The target is an SMI1/KNR4 family protein from Micromonosporaceae.

Target sequence: MSYQLSAVVADAALLAEQTGELDHAVLGELRQDFALLPVTPQLVAELTGALPDFSVADRDAEHPFHLVLSPALSEVLARWSRQGPVAYLEAEFFGGVGYQSAAVWLGGTLSWGPRLDTAFDGPRTEWPLNAALVRLGAEPGAWIDPFAELGLHVERSTEGWLAHGRRRLSADYWDELAEEWEDRQSSG

Starting minibinder sequence: HETPEERRERRFIGVVILVEAKRRIYKIVYGNGLSQDVLKLLLDILVEIMIALFADPDGPDPANYN

The two are predicted to dock like this:
């Protein structure tokens, strides 16, 4: 069982406004009026003028273990953040091992992070994805953490989120998802 | 008889290997204009190898809420 994500999360209206002219931008719907922007190398090239540098020498860049985040992309996200908080999220899991990395910009500057976790020795609330979502203003609800509450579990990959964002969601989508999770909770 | 510190280091090493291998795969694919199907295949193989080498039943899957 695996999970792989490189994405920007912010208020849906913010992301729609900033990405409306972009060919490689697809927005996935999240709860609480957030949206998820899957970050592909093609989107990075469109936003910054160049593909990410994948060489080993660039692993000393601003964010440890980042795959697609670059100084140029960070500047774009900082600019978007003048309209409200903007998070970059990166996660990989493979058989219970992996990492989370996240950062949040607000008002044109990095306001939190970068944070990396590879050990997960602390509480779930300190996991980088959850901490970043709280910093975006995610409100608690019936789910165990903000990751689940906003629906980041709905797809398990950046490519899955691209396909998700191209689909037309029904008005009942979130109610149906909540019912599925309640059924899961009761099956034990 | 792995200590908590040894487990932490093994997890860290596994992540370093994964990230470096992914960067090399991406460099090969995008540097040579290979298809997205080739990228997906190589990444799927890498993940299967990483699971075989580093699987950790106590590790935190973010989407597992049992």

All structures and outcomes here are computed predictions, untested by experiment.

Q: Binder Val19, in helix 1, rests on target Phe65 and Tyr99. Binder Tyr30, further along, contacts target Pro41, Leu51 and Phe54 and hydrogen-bonds to Gln42. How does Val19Pro + Tyr30Leu fare?

A: It ranks lower, so the starting design remains the template. Pro19 shifts to target His66, and Leu30 keeps the nonpolar contacts but loses Gln42. Proline may distort the helix, and leucine lacks a hydroxyl, so either swap could be responsible.

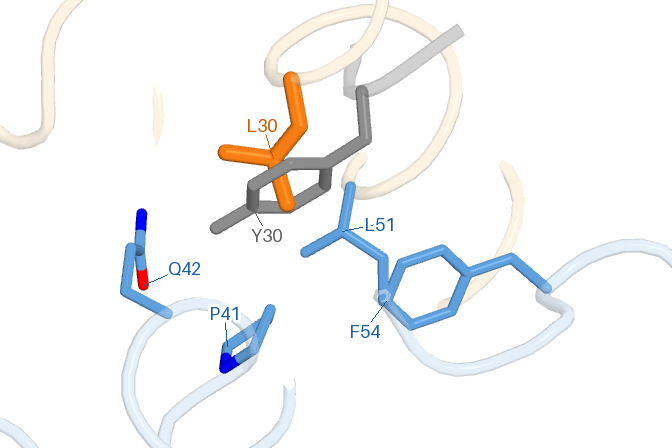
Tyr30Leu beside target Pro41, Gln42, Leu51 and Phe54, with the old side chain gray, the new one orange and target residues blue. The close-ups each come from a single predicted structure, whose polar contacts are dashed; the text goes by what most predictions agree on, which may be fewer bonds.

Q: Binder Val16 lies against target Phe65, and binder Met50, in helix 2, against target Phe94. What follows from Val16Lys + Met50Glu?

A: The modelled interface deteriorates. Lys16 leaves Phe65 and only grazes target Arg59, while Glu50 stays on Phe94. These aromatic surfaces probably prefer uncharged neighbors.

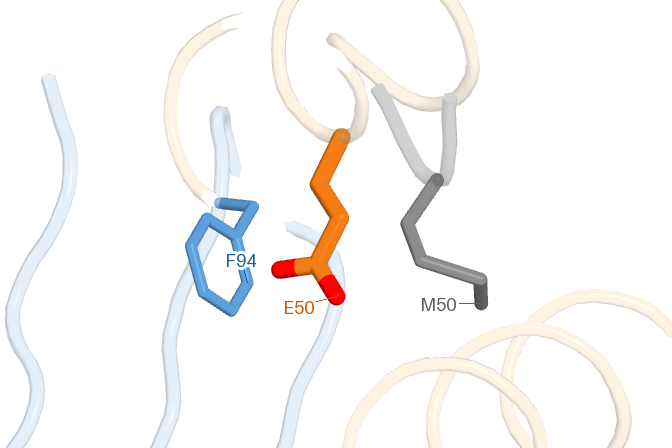
Met50Glu next to target Phe94.

Q: In helix 1, binder Arg8 touches target Ala119 and forms a salt bridge with Asp121, while binder Leu18 contacts target Glu92 and Phe94. What about Arg8Phe + Leu18Gln?

A: The predicted loss is large, and no reliable binding pose emerges. Removing a charge pair and putting a polar amide beside Phe94 could both contribute.

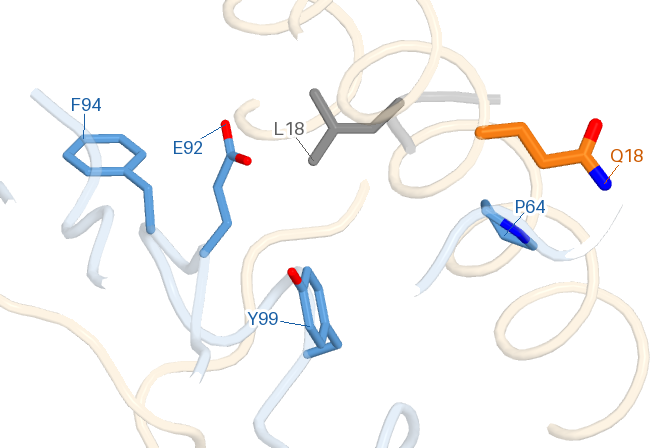
Leu18Gln with target Glu92, Phe94 and Tyr99.

Q: Binder Glu20 pairs with target Arg59. What happens with Leu18Asn + Glu20Gly, which also replaces the leucine on target Glu92 and Phe94?

A: This variant ranks far lower and cannot be placed with confidence. A second failure with an amide at 18 suggests a need for nonpolar bulk, although glycine also removes a charge and may loosen helix 1.

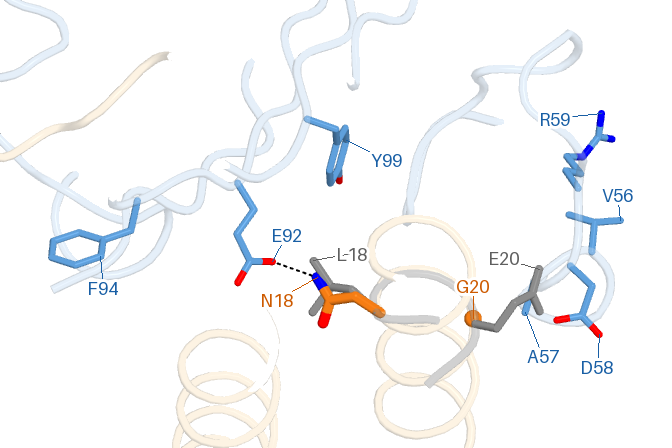
Leu18Asn + Glu20Gly near target Arg59, Glu92, Phe94 and Tyr99.

Q: Binder Arg11 and Arg23, both in helix 1, hydrogen-bond to the backbones of target Ala119 and His66, respectively. What does Arg11Glu + Arg23Lys do?

A: It is predicted to be beneficial and becomes the template. Glu11 rests on target Val97. Lys23 lies along target Phe54 and Leu67, hydrogen-bonds to the Val56 backbone and forms a salt bridge with Asp58. That fit plausibly helps, though the swaps are not separated.

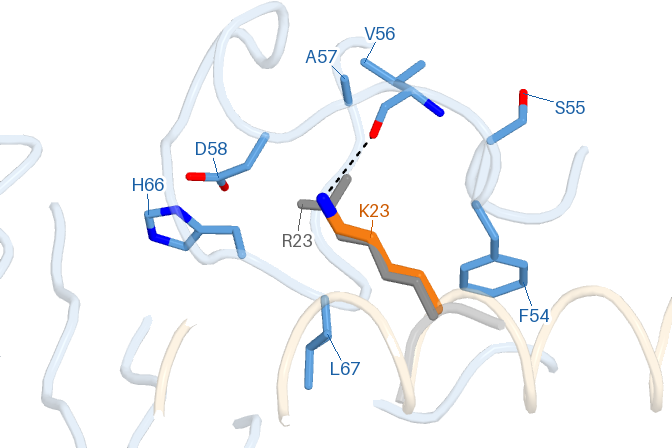
Arg23Lys among target Phe54, Val56, Asp58, His66 and Leu67.

Q: Binder Phe12 covers target Phe65 and Thr118. In the binder's tail loop, Asp61 touches target Phe93 and pairs with Arg156. How does Phe12Leu + Asp61Lys compare?

A: It is predicted to be neutral, and the template stays. Leu12 keeps only Thr118, while Lys61 brushes target Phe93 and Trp127. The Arg156 salt bridge appears dispensable here, perhaps offset by a new contact between binder Asn64 and target Phe147.

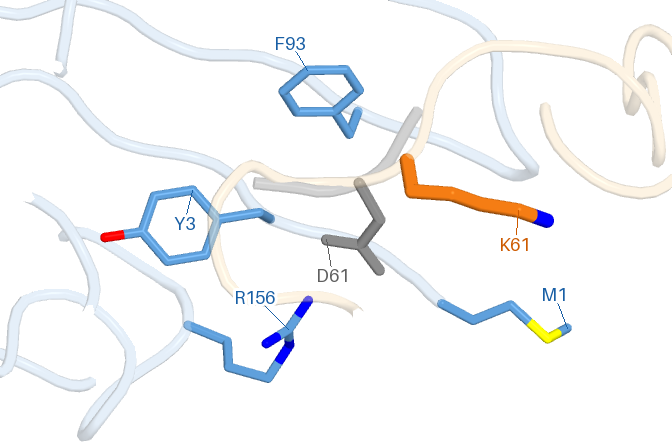
Asp61Lys near target Tyr3, Phe93 and Arg156.

Q: Binder Asn64, also in the tail, makes only glancing contact with target Arg124. What is the effect of Asn64Leu?

A: It brings a predicted gain and is carried forward. Leu64 is just as marginally in touch with Arg124, so the contacts do not explain the result.

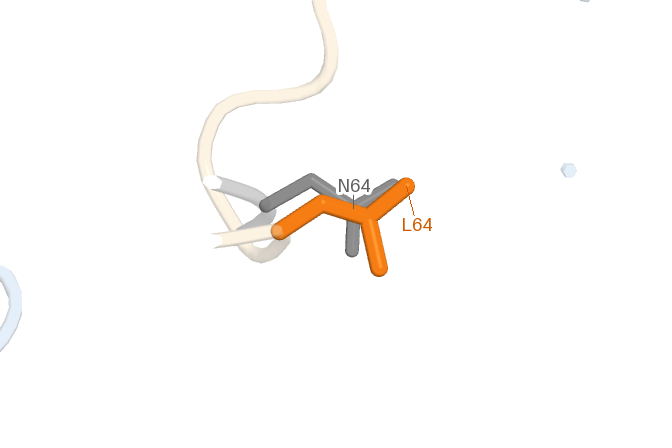
Asn64Leu, with no target residue close enough to be drawn.

Q: Binder Lys23 engages target Asp58, Leu67 and the Val56 backbone. How does Lys23Ile fare?

A: It is predicted to diminish binding sharply. Ile23 contacts target Phe54 and Leu67, but the salt bridge and hydrogen bond vanish. This lone swap suggests that the site needs a long side chain with a hydrogen-bonding tip, which lysine and the original arginine both supply.

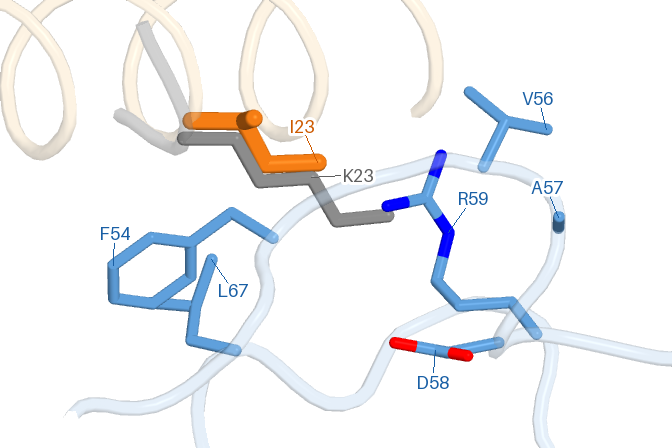
Lys23Ile beside target Phe54, Val56, Asp58 and Leu67.

Q: Binder Met50 sits on target Phe94, and binder Asp61 pairs with target Arg156. What comes of Met50His + Asp61Tyr?

A: The modelled interface deteriorates badly. His50 remains on Phe94, and Tyr61 trades the salt bridge for target Phe93, Phe120 and Trp127. Since Lys61 was tolerated, lost charge pairing is an unlikely sole cause. A more polar residue at 50, or a ring at 61, may fit poorly.

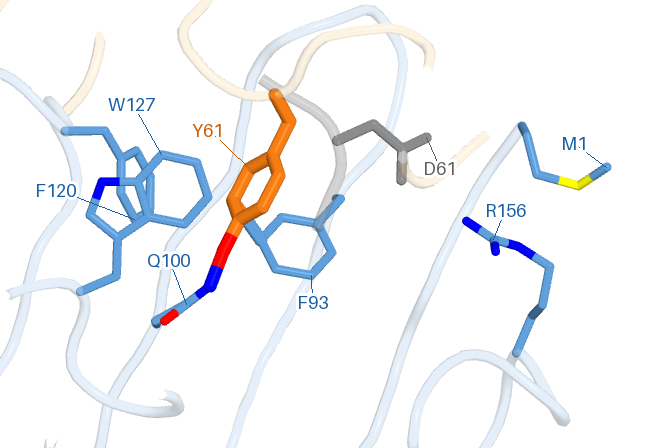
Asp61Tyr among target Phe93, Phe120, Trp127 and Arg156.

Q: Binder Phe54, in helix 2, also leans on target Phe94. What about Phe54Leu + Asp61Ser, which also replaces the partner of target Arg156?

A: It ranks far lower, with no dependable pose. Losing ring-to-ring packing on Phe94 is a plausible cause, but the serine's share is unknown.

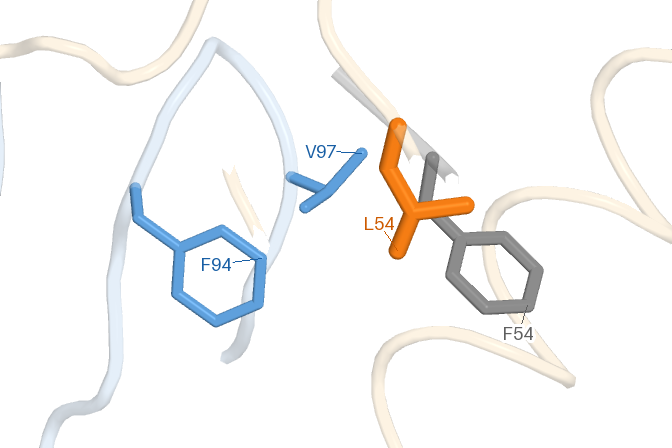
Binder Phe54Leu beside target Phe94 and Val97.

Q: Binder Glu11 contacts target Val97, and binder Leu18 contacts target Glu92 and Phe94. What does Glu11Asp + Leu18Phe do?

A: This variant is predicted to boost binding and becomes the template. Both residues keep their partners. The larger ring at 18 may cover Phe94 more fully, consistent with the poor showing of amides there, though Asp11 could also contribute.

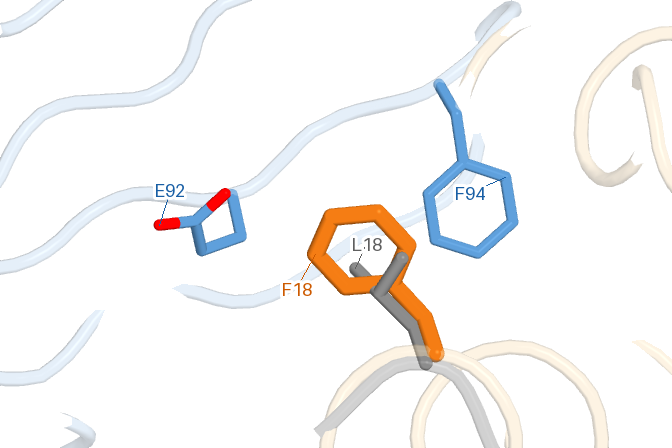
Leu18Phe against target Glu92 and Phe94.

Q: Binder Ala63, in the tail, touches target His153. How does Ala63Phe compare?

A: It is predicted to be deleterious. Phe63 reaches target Tyr3 and Phe147, but binder Asp61 loses Arg156, and binder Pro62 loses Tyr3 and its backbone hydrogen bond to target Arg124. The added bulk seems to displace its neighbors.

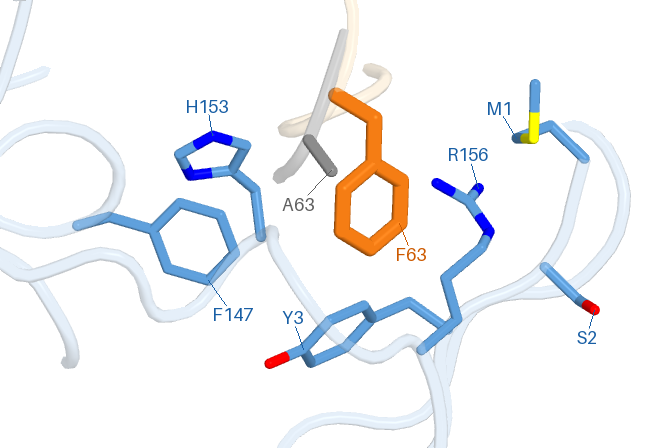
Ala63Phe near target Tyr3, Phe147, His153 and Arg156.

Q: In helix 1, binder Val15 nestles against target Phe65, Gly98 and Tyr99, while binder Lys22 touches target Leu67 and pairs with Glu92. What follows from Val15Ala + Lys22Glu?

A: A large loss is predicted, and the pose becomes uncertain. Alanine probably leaves a gap and glutamate would repel Glu92, but their effects cannot be separated.

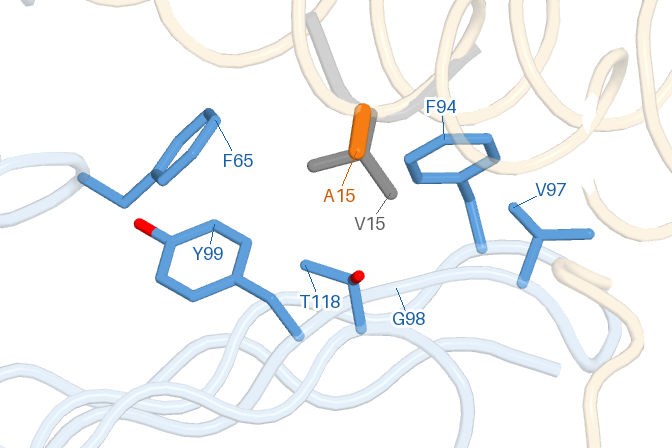
Val15Ala, laid onto the earlier design's pose, with target Phe65, Gly98 and Tyr99.

Q: Binder Gln36, in helix 2, skims target Gln42, and binder Ala63 touches target His153. What happens with Gln36Asn + Ala63Phe?

A: The pair ranks lower. Asn36 hardly reaches target Glu159. Phe63 spreads over target Tyr3, Ala91, Phe93, Gln100 and Phe147, yet binder Asp61 and Pro62 again lose Arg156 and Tyr3. The ring's new contacts apparently fail to repay the disturbance.

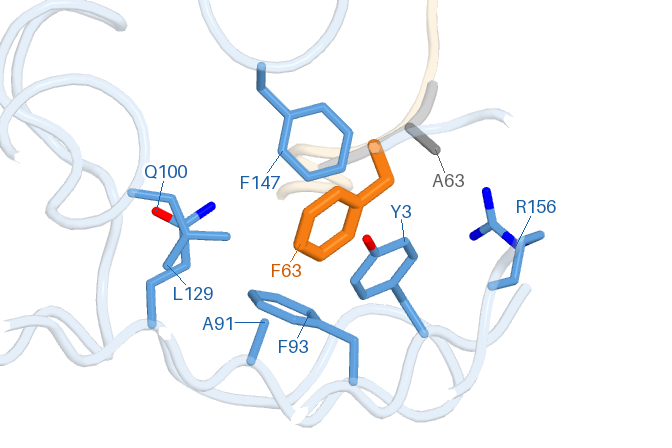
Ala63Phe among target Tyr3, Ala91, Phe93, Gln100 and Phe147.

Q: Binder Ile51, in helix 2, rests on target Phe94. How does Ile51Val + Ala63Arg fare, with the alanine on target His153 also replaced?

A: The result is a predicted loss. Val51 keeps Phe94, while Arg63 only grazes target Arg124 and Trp127. Binder Asp61 and Pro62 lose the same partners as before, again suggesting that bulk at 63 unsettles the tail.

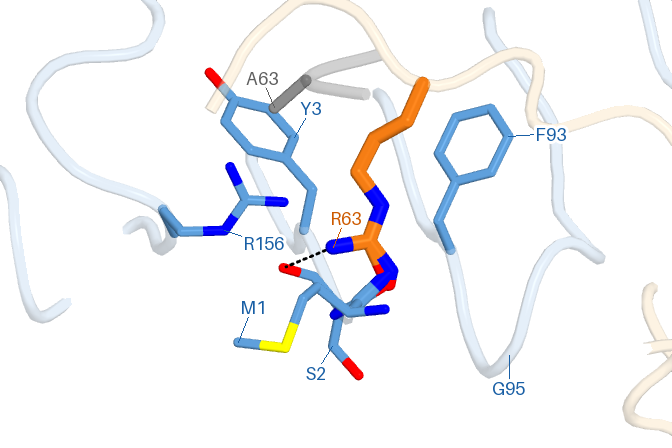
Ala63Arg, with the old binder laid onto the new pose, near target Tyr3, Phe93 and Arg156.

Q: Binder Arg8 pairs with target Asp121, and binder Phe54 leans on target Phe94. What is the effect of Arg8Phe + Phe54Glu?

A: It is predicted to be strongly deleterious, leaving no trustworthy pose. A salt bridge is removed and a charge replaces an aromatic contact, and either could matter.

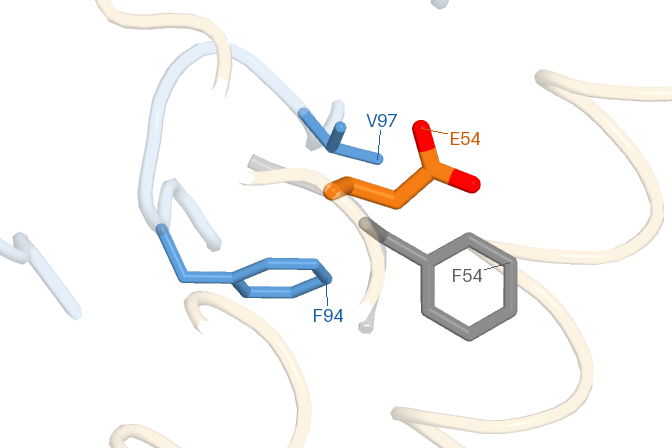
Binder Phe54Glu beside target Phe94 and Val97.

The best design carries Arg11Asp + Leu18Phe + Arg23Lys + Asn64Leu. It ranks far higher than the start, and its interface is predicted with confidence.

Final sequence: HETPEERRERDFIGVVIFVEAKKRIYKIVYGNGLSQDVLKLLLDILVEIMIALFADPDGPDPALYN

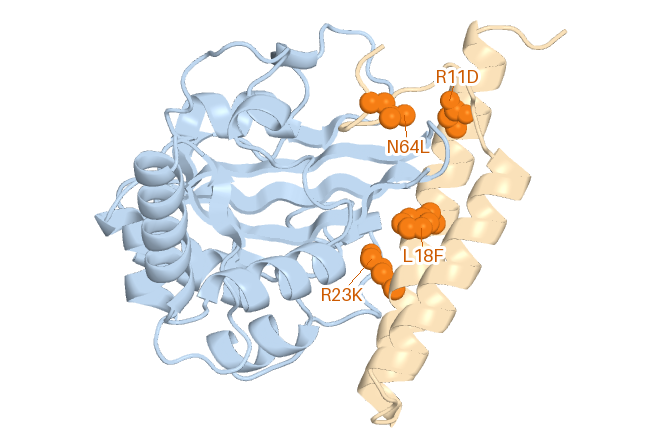
The final complex, with the target pale blue, the binder pale orange and side chains that differ from the start as orange spheres.

The predictions favor nonpolar cover for the target's exposed aromatics. Binder Phe18, Met50, Ile51 and Phe54 surround target Phe94, while binder Phe12, Val15, Val16 and Val19 gather on target Phe65, with Val15 and Val19 also reaching Tyr99. Binder Tyr26 and Tyr30 cover target Pro41.

Around these patches, the predictions favor positive binder residues facing target acids: Arg8 with Asp121, Lys22 with Glu92 and, best supported, Lys23 with Asp58. An acid is accepted at binder position 11. In the tail, binder Pro60, Pro62 and Tyr65 hold the surface around target Phe93, Trp127, Phe147 and Arg124, with a small residue preferred at 63 and leucine over asparagine at 64.

The predictions argue against a purely nonpolar residue at 23 and bulk at 63. Less certainly, since those swaps came in pairs, they also disfavor polar residues facing target Phe94, loss of the positive charges at 8 and 22, and proline or glycine within helix 1.